# Mutating a nanobody against a TerB family protein

The target is a TerB family tellurite resistance protein from Haloferula, possibly a single domain of it.

Target sequence: MDSSSKQDLAELLFLALYQDNHLSLEEDSMLQKALDALGWEPSEKTGPSVNKAFAAVREAHSSDEKKEAFFTERAARLKAGGHGSIALEWLGKVLASDGFEGGEAQFLLRAKRLLF

Its site combines helical surface, including D28, Q32 and F54, with loop residues such as N21, H22 and L23. The binder is a nanobody, numbered sequentially rather than by an antibody scheme.

Starting binder: QVQLVESGGGLVQAGGSLRLACIASGRTSSIYRMAWFRQAPGKEREFVAAINLEGGITYYGESVKGRFTISRDNAKNTVYLQMNRLKPEDTAVYFCAAALFYIFLVPNLNRYDFWGQGTQVTVSS

Backbone model:
């Protein structure tokens, strides 16, 4: 997976989990596993790179319109690169780390439509 | 080189509150996260709470979630731990820690590069 696709998927994972500037320890651990599985190197998991992704996701959550655009753009690039199956797999795993909520099922249904 | 100094510990009755502070000095612009750990006598050092200094993302250990609040004042290079509804089980030395690089596995001790000397918190029944 090329570096831009890794970044797109990481930002979708953060979008799925980000709420109220709080992450659970389970979500923290699952995000580490996801980035490792995607082939992120330790030098790519440094504060500047990851904090930039969190800042972009925080901005995307400022309105429903921004959130939908953020989601659609990255999903479309992942689909075009042939990464739909791996993206859906990790989105499912990450959302399951705290147990499924109603909004998580809707998020996964939208992701499936956009990634395939 | 980063130095961390904790303050605000003491003796408090169960149900009470304390506010810890950790002041960072030296090369503080490189710090990404500050955290609180605690160690009761005879036990391993345990994660309490952390905050990313950029963006303000917070993390809590399960045993303190809902009772403790971590916050920051970047202008003063200070992180606070507000501890409410204290229990005798919260009795420990509380250590401040700082991380320069690692973003994930926040509760792991090996993710922190600098440590303070600790401040004692004692909660009486």
């Amino acid at each position: 997976m090329d570096s831009s696709s890794k970044q797109d998927l990481a930002e979708l994972l953060f979008l799925a989990l980000y709420q109220d500037n709080h992450l659970s320890l389970e979500e923290d651990s699952m995000l580490q596993k996801a980035l490792d599985a995607l082939g992120w190197e330790p030098s790519e998991k440094t504060g500047p790179s990851v904090n930039k992704a969190f800042a972009a996701v925080r901005e995307a959550h400022s309105s429903d319109e921004k959130k939908e655009a953020f989601f659609t753009e990255r999903a479309a690039r992942l689909k075009a690169g042939g990464h739909g199956s791996i993206a859906l797999e990790w989105l499912g795993k990450v959302l399951a780390s705290d147990g499924f909520e109603g909004g998580e099922a809707q998020f996964l249904l939208r992701a499936k439509r956009l990634l395939f | 080189q980063v130095q961390l100094v904790e303050s605000g510990g003491g003796l408090v009755q169960a149900g009470g509150s304390l506010r810890l502070a950790c002041i960072a000095s030296g090369r503080t612009s490189s710090i990404y996260r500050m955290a609180w750990f605690r160690q009761a006598p005879g036990k391993e050092r345990e994660f309490v709470a952390a905050i990313n200094l950029e963006g303000g993302i917070t993390y809590y250990g399960e045993s303190v979630k809902g009772r403790f609040t971590i916050s920051r004042d970047n202008a003063k290079n200070t992180v606070y731990l507000q501890m409410n509804r204290l229990k005798p089980e919260d009795t420990a030395v509380y250590f401040c820690a700082a991380a320069l690089f690692y973003i994930f596995l926040v509760p792991n001790l090996n993710r922190y590069d600098f440590w303070g000397q600790g401040t004692q918190v004692t909660v009486s029944s």

Initially, the binder's CDR2 loop pairs with the backbone of target N21 and L23, while CDR3 lies against the helices. All structures and binding changes here are predicted, not measured.

## Round 1

What does G55->Y/T58->W/F101->Q do to binding?

Result: It impairs predicted binding, so the start remains the running best. Binder Y55 trades a backbone hydrogen bond to target N21 for contacts with N51, A55 and R58, and binder Q101 rests on target T46. Binder W58 keeps the backbone pairing but loses threonine's other hydrogen bonds. Its bulk may displace binder Y60, which leaves target H22.

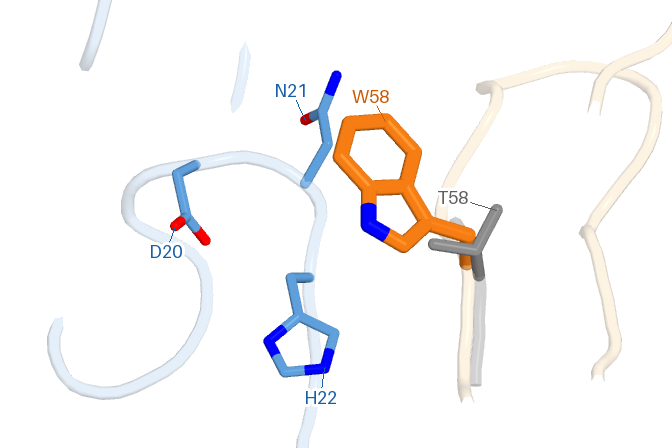
T58->W beside target D20, N21 and H22, with the old side chain gray, the new orange and the target blue. The close-ups each come from a single predicted structure, whose polar contacts are dashed; the description keeps to bonds found in a majority of the models.

## Round 2

How does L53->W/G55->P/T58->L rate as a modification?

Result: Beneficial, most likely; it becomes the running best. In CDR2, P55 gives up target N21 to pack on target F54 and R58, and its rigid ring may steady the loop. Binder L58 retains the backbone pairing and lays a nonpolar side chain against target H22. Binder position 53 makes no lasting contact before or after.

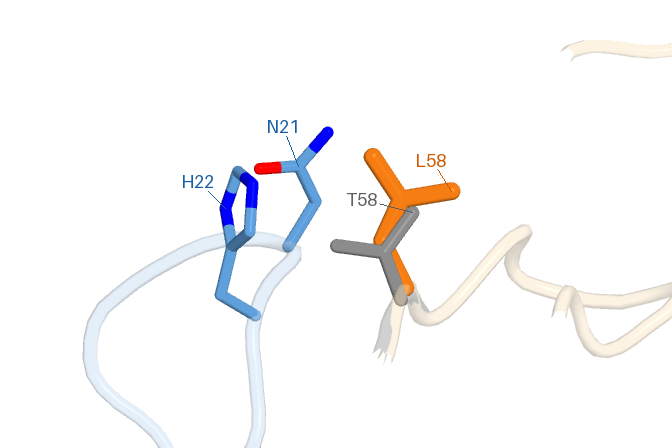
T58->L near target N21 and H22.

## Round 3

Would one expect G56->D/Y59->W to bind less well than the running best?

Result: No, better binding is expected, and both mutations carry forward. Binder W59 keeps tyrosine's packing on target L23 and L25 and adds a hydrogen bond to D28, plausibly because indole offers both a greasy face and an NH donor. Binder D56 gains a backbone hydrogen bond to target Y18, where glycine only grazed N21. Either could contribute.

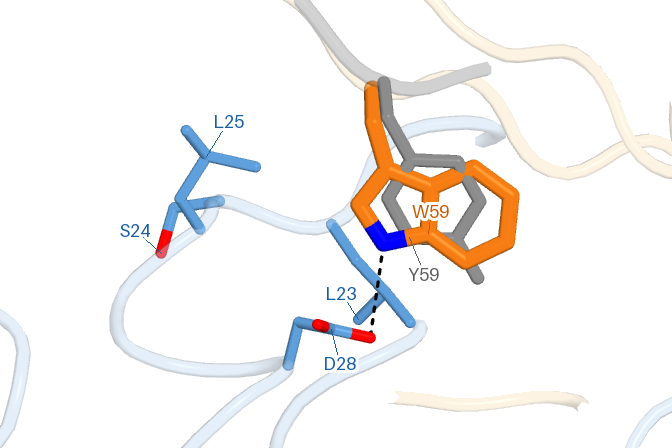
Y59->W with target L23, S24, L25 and D28.

## Round 4

What happens to binding if D56->T/F101->I/P107->R is introduced?

Result: Predicted binding increases, giving a new running best. The mutated positions keep their contacts: binder T56 with target Y18, I101 with target G47's backbone, and R107 with target L25. The gain may be indirect, since binder E54 now hydrogen-bonds to target N51 and forms a salt bridge with R58, while binder V106 regains packing on target D28.

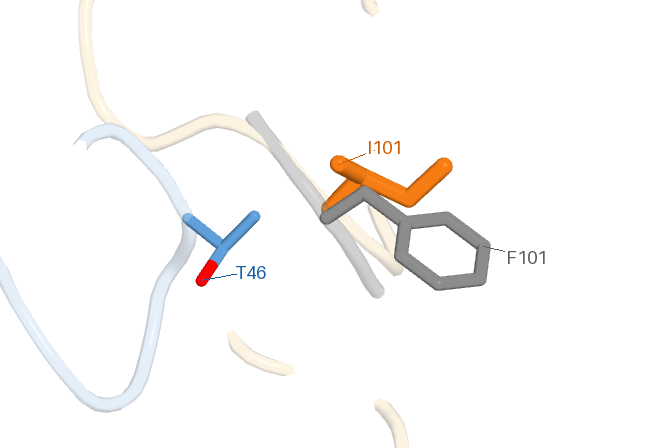
F101->I next to target T46.

## Round 5

What effect does I57->V/Y102->K/V106->P have on binding?

Result: It greatly impairs predicted binding and is discarded. No reliable complex emerges, so explanations are tentative. Valine shortens binder I57, which nestles against target Y18, L23 and F54. Proline at binder 106 lacks a backbone NH, which could cost the hydrogen bond to target D28. Binder Y102 had no stable contact to lose.

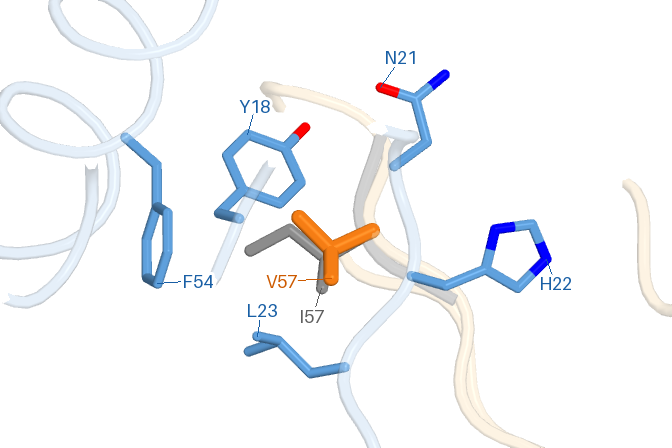
I57->V laid onto the earlier pose, with target Y18, N21, H22, L23 and F54.

## Round 6

How does I57->L/V106->R/R111->T rate?

Result: Very harmful, most likely, and it is dropped. The model again cannot place the binder with confidence. Leucine branches differently from binder I57 and may fit its hydrophobic patch poorly. Arginine at binder 106 could attract target D28, but may be too long for valine's space. Binder R111 only brushed target Q32.

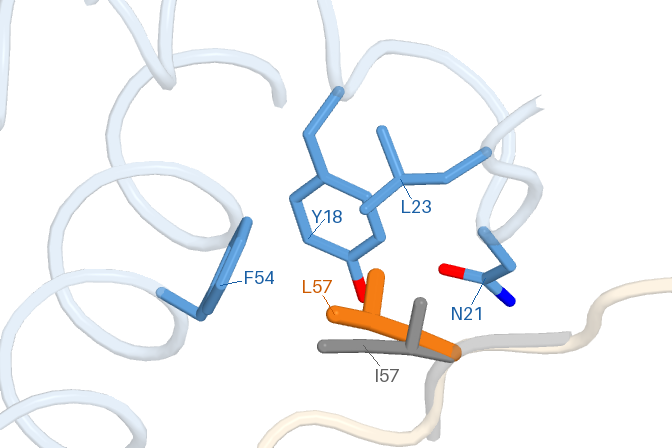
I57->L on the earlier pose, with target Y18, N21, L23 and F54.

## Round 7

Is Y102->G/F104->L/V106->A expected to bind less well than the running best?

Result: Yes, weaker binding is predicted, so the running best stands. Binder F104 reaches target F14, D28, L31, Q32, L35, V50 and F54; leucine loses F14, L35 and V50, suggesting an underfilled pocket. Binder A106 keeps the backbone bond to target D28 but not the packing, and binder G102 scarcely meets the target.

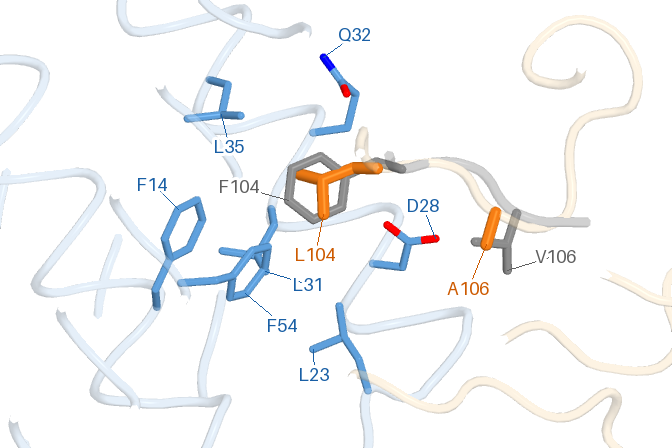
F104->L/V106->A amid target F14, L23, D28, L31, Q32, L35 and F54.

## Round 8

Suppose E54->H/I101->K/L105->E is introduced. What happens to binding?

Result: Predicted binding falls sharply, and the variant is set aside. Binder H54 loses glutamate's salt bridge to target R58 and the bond to N51. Binder K101 swaps the backbone bond with target G47 for contact with S43. Binder E105 stops packing on target S29 and brings negative charge near D28, which may repel it.

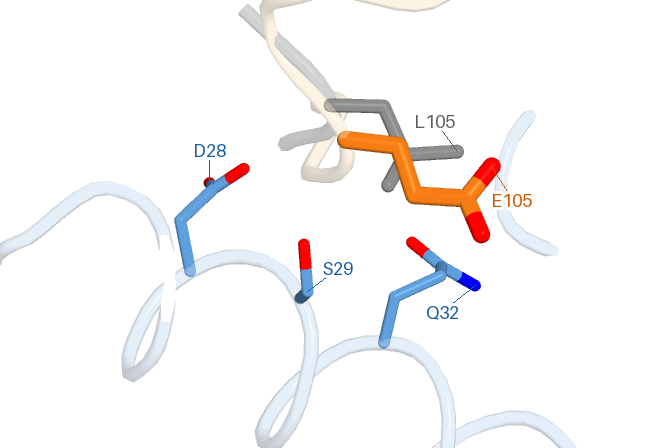
L105->E beside target D28, S29 and Q32.

## Round 9

What does Y102->F/R107->T/R111->K do to binding?

Result: It severely impairs predicted binding and is not kept. Binder F102 gains packing on target V50 and F54, binder T107 still meets target L25, and binder K111 has no steady partner. These local changes explain little. Elsewhere, binder Y32 leaves target G47 and P48, and binder N52 loses its bond to target N51, suggesting a shifted fit.

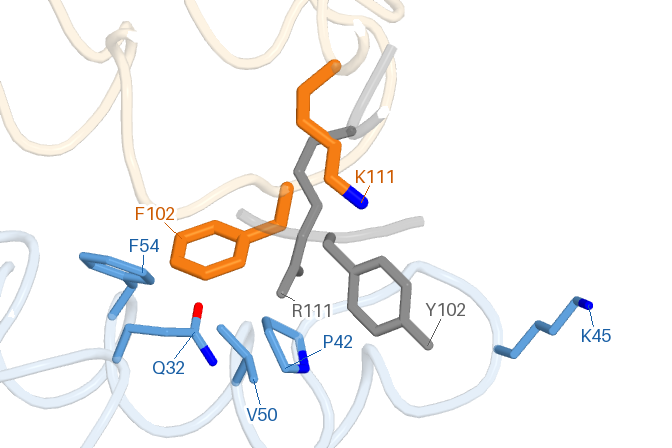
Y102->F/R111->K with target Q32, P42, K45, V50 and F54.

## Round 10

How would you rate I101->V/R107->L/R111->L?

Result: Strongly harmful, most likely; the running best stays. No trustworthy pose is found, and the old contacts offer little explanation, since valine could keep binder 101's backbone bond to target G47 and leucine could pack on target L25. Removing both CDR3 arginines may weaken attraction to the acidic target or reshape the loop.

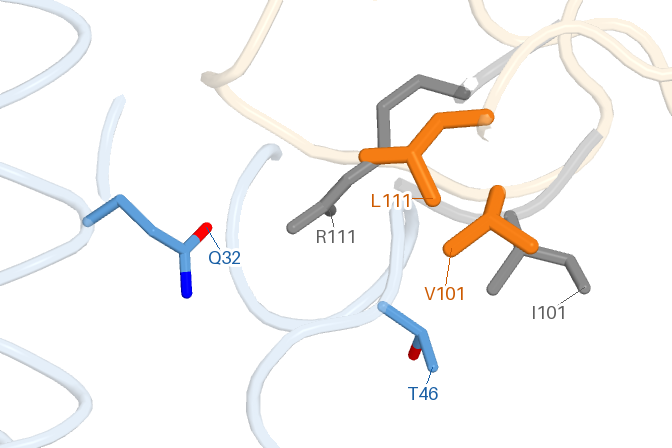
I101->V/R111->L on the earlier pose, with target Q32 and T46.

## Round 11

Is P55->V/I57->M/I103->R predicted to bind less well than the running best?

Result: Yes, far weaker binding is predicted, and it is rejected. The pose is uncertain. Binder P55 packed on target N51, F54, A55 and R58, and valine lacks its rigidity. Flexible methionine may fill binder I57's niche less snugly, while arginine puts charge where binder I103 met target G47 and V50.

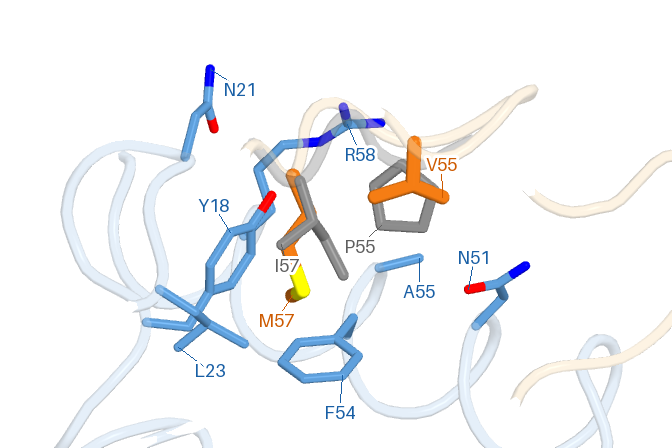
P55->V/I57->M on the earlier pose, with target Y18, N21, L23, N51, F54, A55 and R58.

## Round 12

What happens to binding with F104->L/L105->I/R111->G?

Result: Modelled binding drops steeply, so nothing carries forward. Binder L104 holds only target L31, Q32 and L35, again covering less than the aromatic ring. Binder I105 loses target S29 and the backbone bond to D28, and binder G111 has no steady contact. A new hydrogen bond from binder R107 to target S29 apparently cannot compensate.

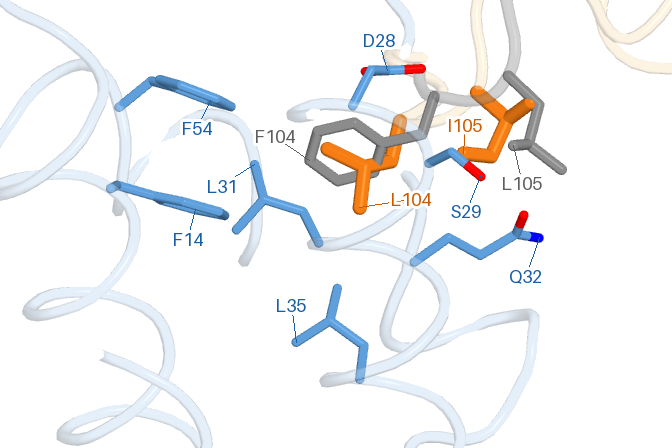
F104->L/L105->I with target F14, D28, S29, L31, Q32, L35 and F54.

## Round 13

How does I103->R/F104->L affect binding?

Result: It greatly weakens predicted binding and is discarded. Binder R103 abandons isoleucine's packing on target G47 and V50, and binder L104 loses target F14, L35 and V50. Neither position now covers that valine, which suggests this surface favors nonpolar bulk.

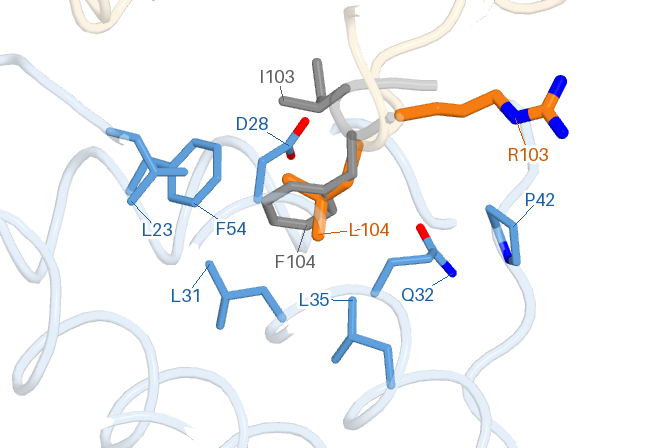
I103->R/F104->L with target L23, D28, L31, Q32, L35, P42 and F54.

## Round 14

How does P55->A/R107->S/R111->Y rate as a change?

Result: Very harmful, most likely, leaving the running best in place. None of the new side chains holds the target steadily: proline's helix contacts vanish, as does binder 107's packing on target L25. Binder I103 and F104 make new contacts with target Q32, suggesting that the nanobody shifts when smaller residues replace those supports.

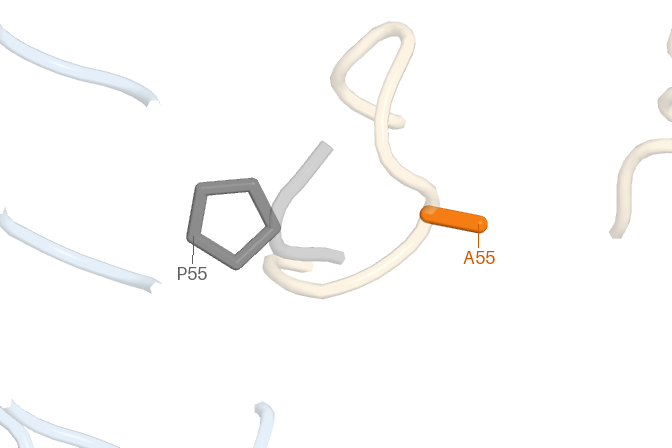
P55->A, with the old binder laid onto the new pose and no target residue near enough to draw.

## Round 15

Is L58->D/R107->S/R111->S expected to bind less well than the running best?

Result: Yes, much weaker binding is predicted, and it is dropped. No dependable pose emerges. Aspartate replaces the leucine resting on target H22 and may disturb the backbone pairing there. With both arginines also gone, the binder becomes more negative, which could disfavor a site containing target D28.

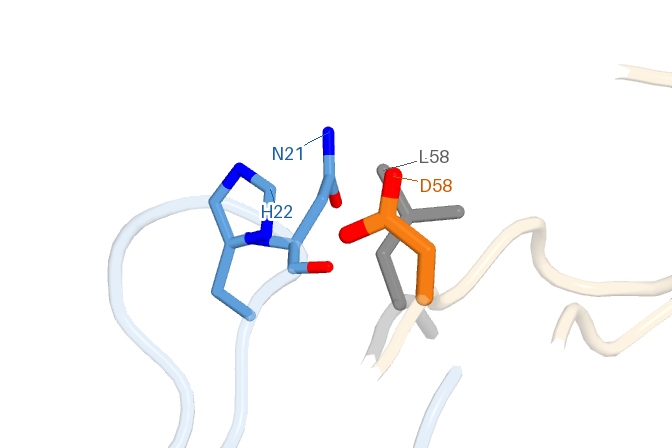
L58->D near target N21 and H22.

## Round 16

If T56->D/L58->F/F104->I is introduced, what happens to binding?

Result: Predicted binding decreases greatly, and the running best is retained. Binder D56 loses the bond to target Y18, although aspartate made it in round 3, so context probably matters. Binder F58 keeps the backbone pairing and adds packing on target N21. Binder I104 reaches only target L31, Q32 and L35, the likeliest cause.

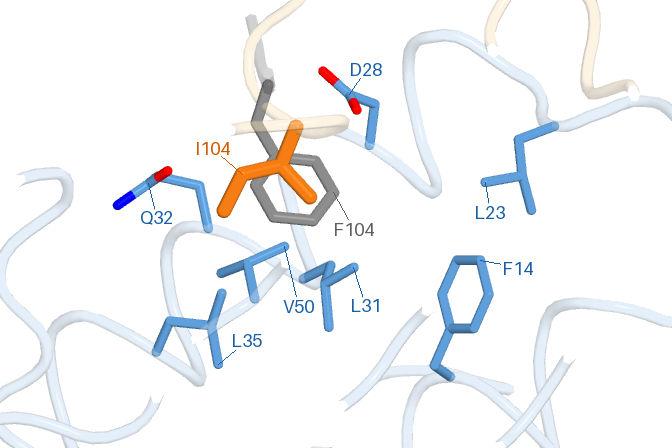
F104->I among target F14, L23, D28, L31, Q32, L35 and V50.

## What the predictions favor

The overall best is the round 4 design, predicted to bind far better than the start, with a confidently modelled interface. It carries L53->W/G55->P/G56->T/T58->L/Y59->W/F101->I/P107->R.

Final binder: QVQLVESGGGLVQAGGSLRLACIASGRTSSIYRMAWFRQAPGKEREFVAAINWEPTILWYGESVKGRFTISRDNAKNTVYLQMNRLKPEDTAVYFCAAALIYIFLVRNLNRYDFWGQGTQVTVSS

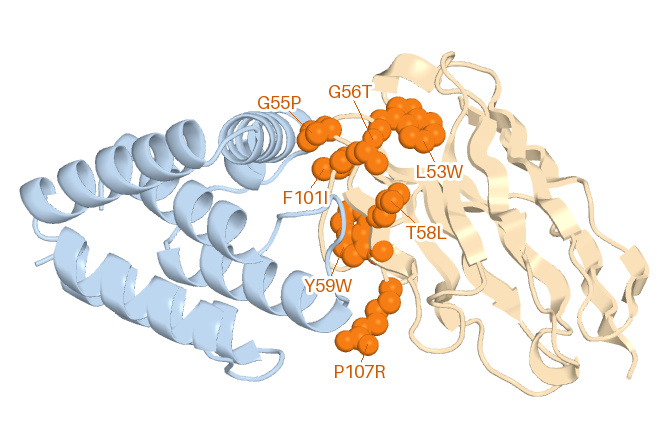
The final complex, target pale blue and binder pale orange, with side chains changed from the start as orange spheres.

Mutations always came in groups, so individual preferences are inferences. In CDR3, the predictions favor aromatic F104 in the target's hydrophobic pocket, nonpolar I103 on target V50, and L105 and V106 with backbone bonds to target D28.

In CDR2, they favor acidic E54 facing target R58, rigid P55 against the helix, branched I57 on target Y18, L23 and F54, medium-sized nonpolar L58 on target H22, and W59 hydrogen-bonding to target D28.

They argue against shrinking binder 104, replacing I57, or charging positions 58, 103 and 105. Binder R107 and R111 also seem worth keeping: despite their sparse contacts, every variant that replaces R111, with or without R107, is predicted to bind far worse.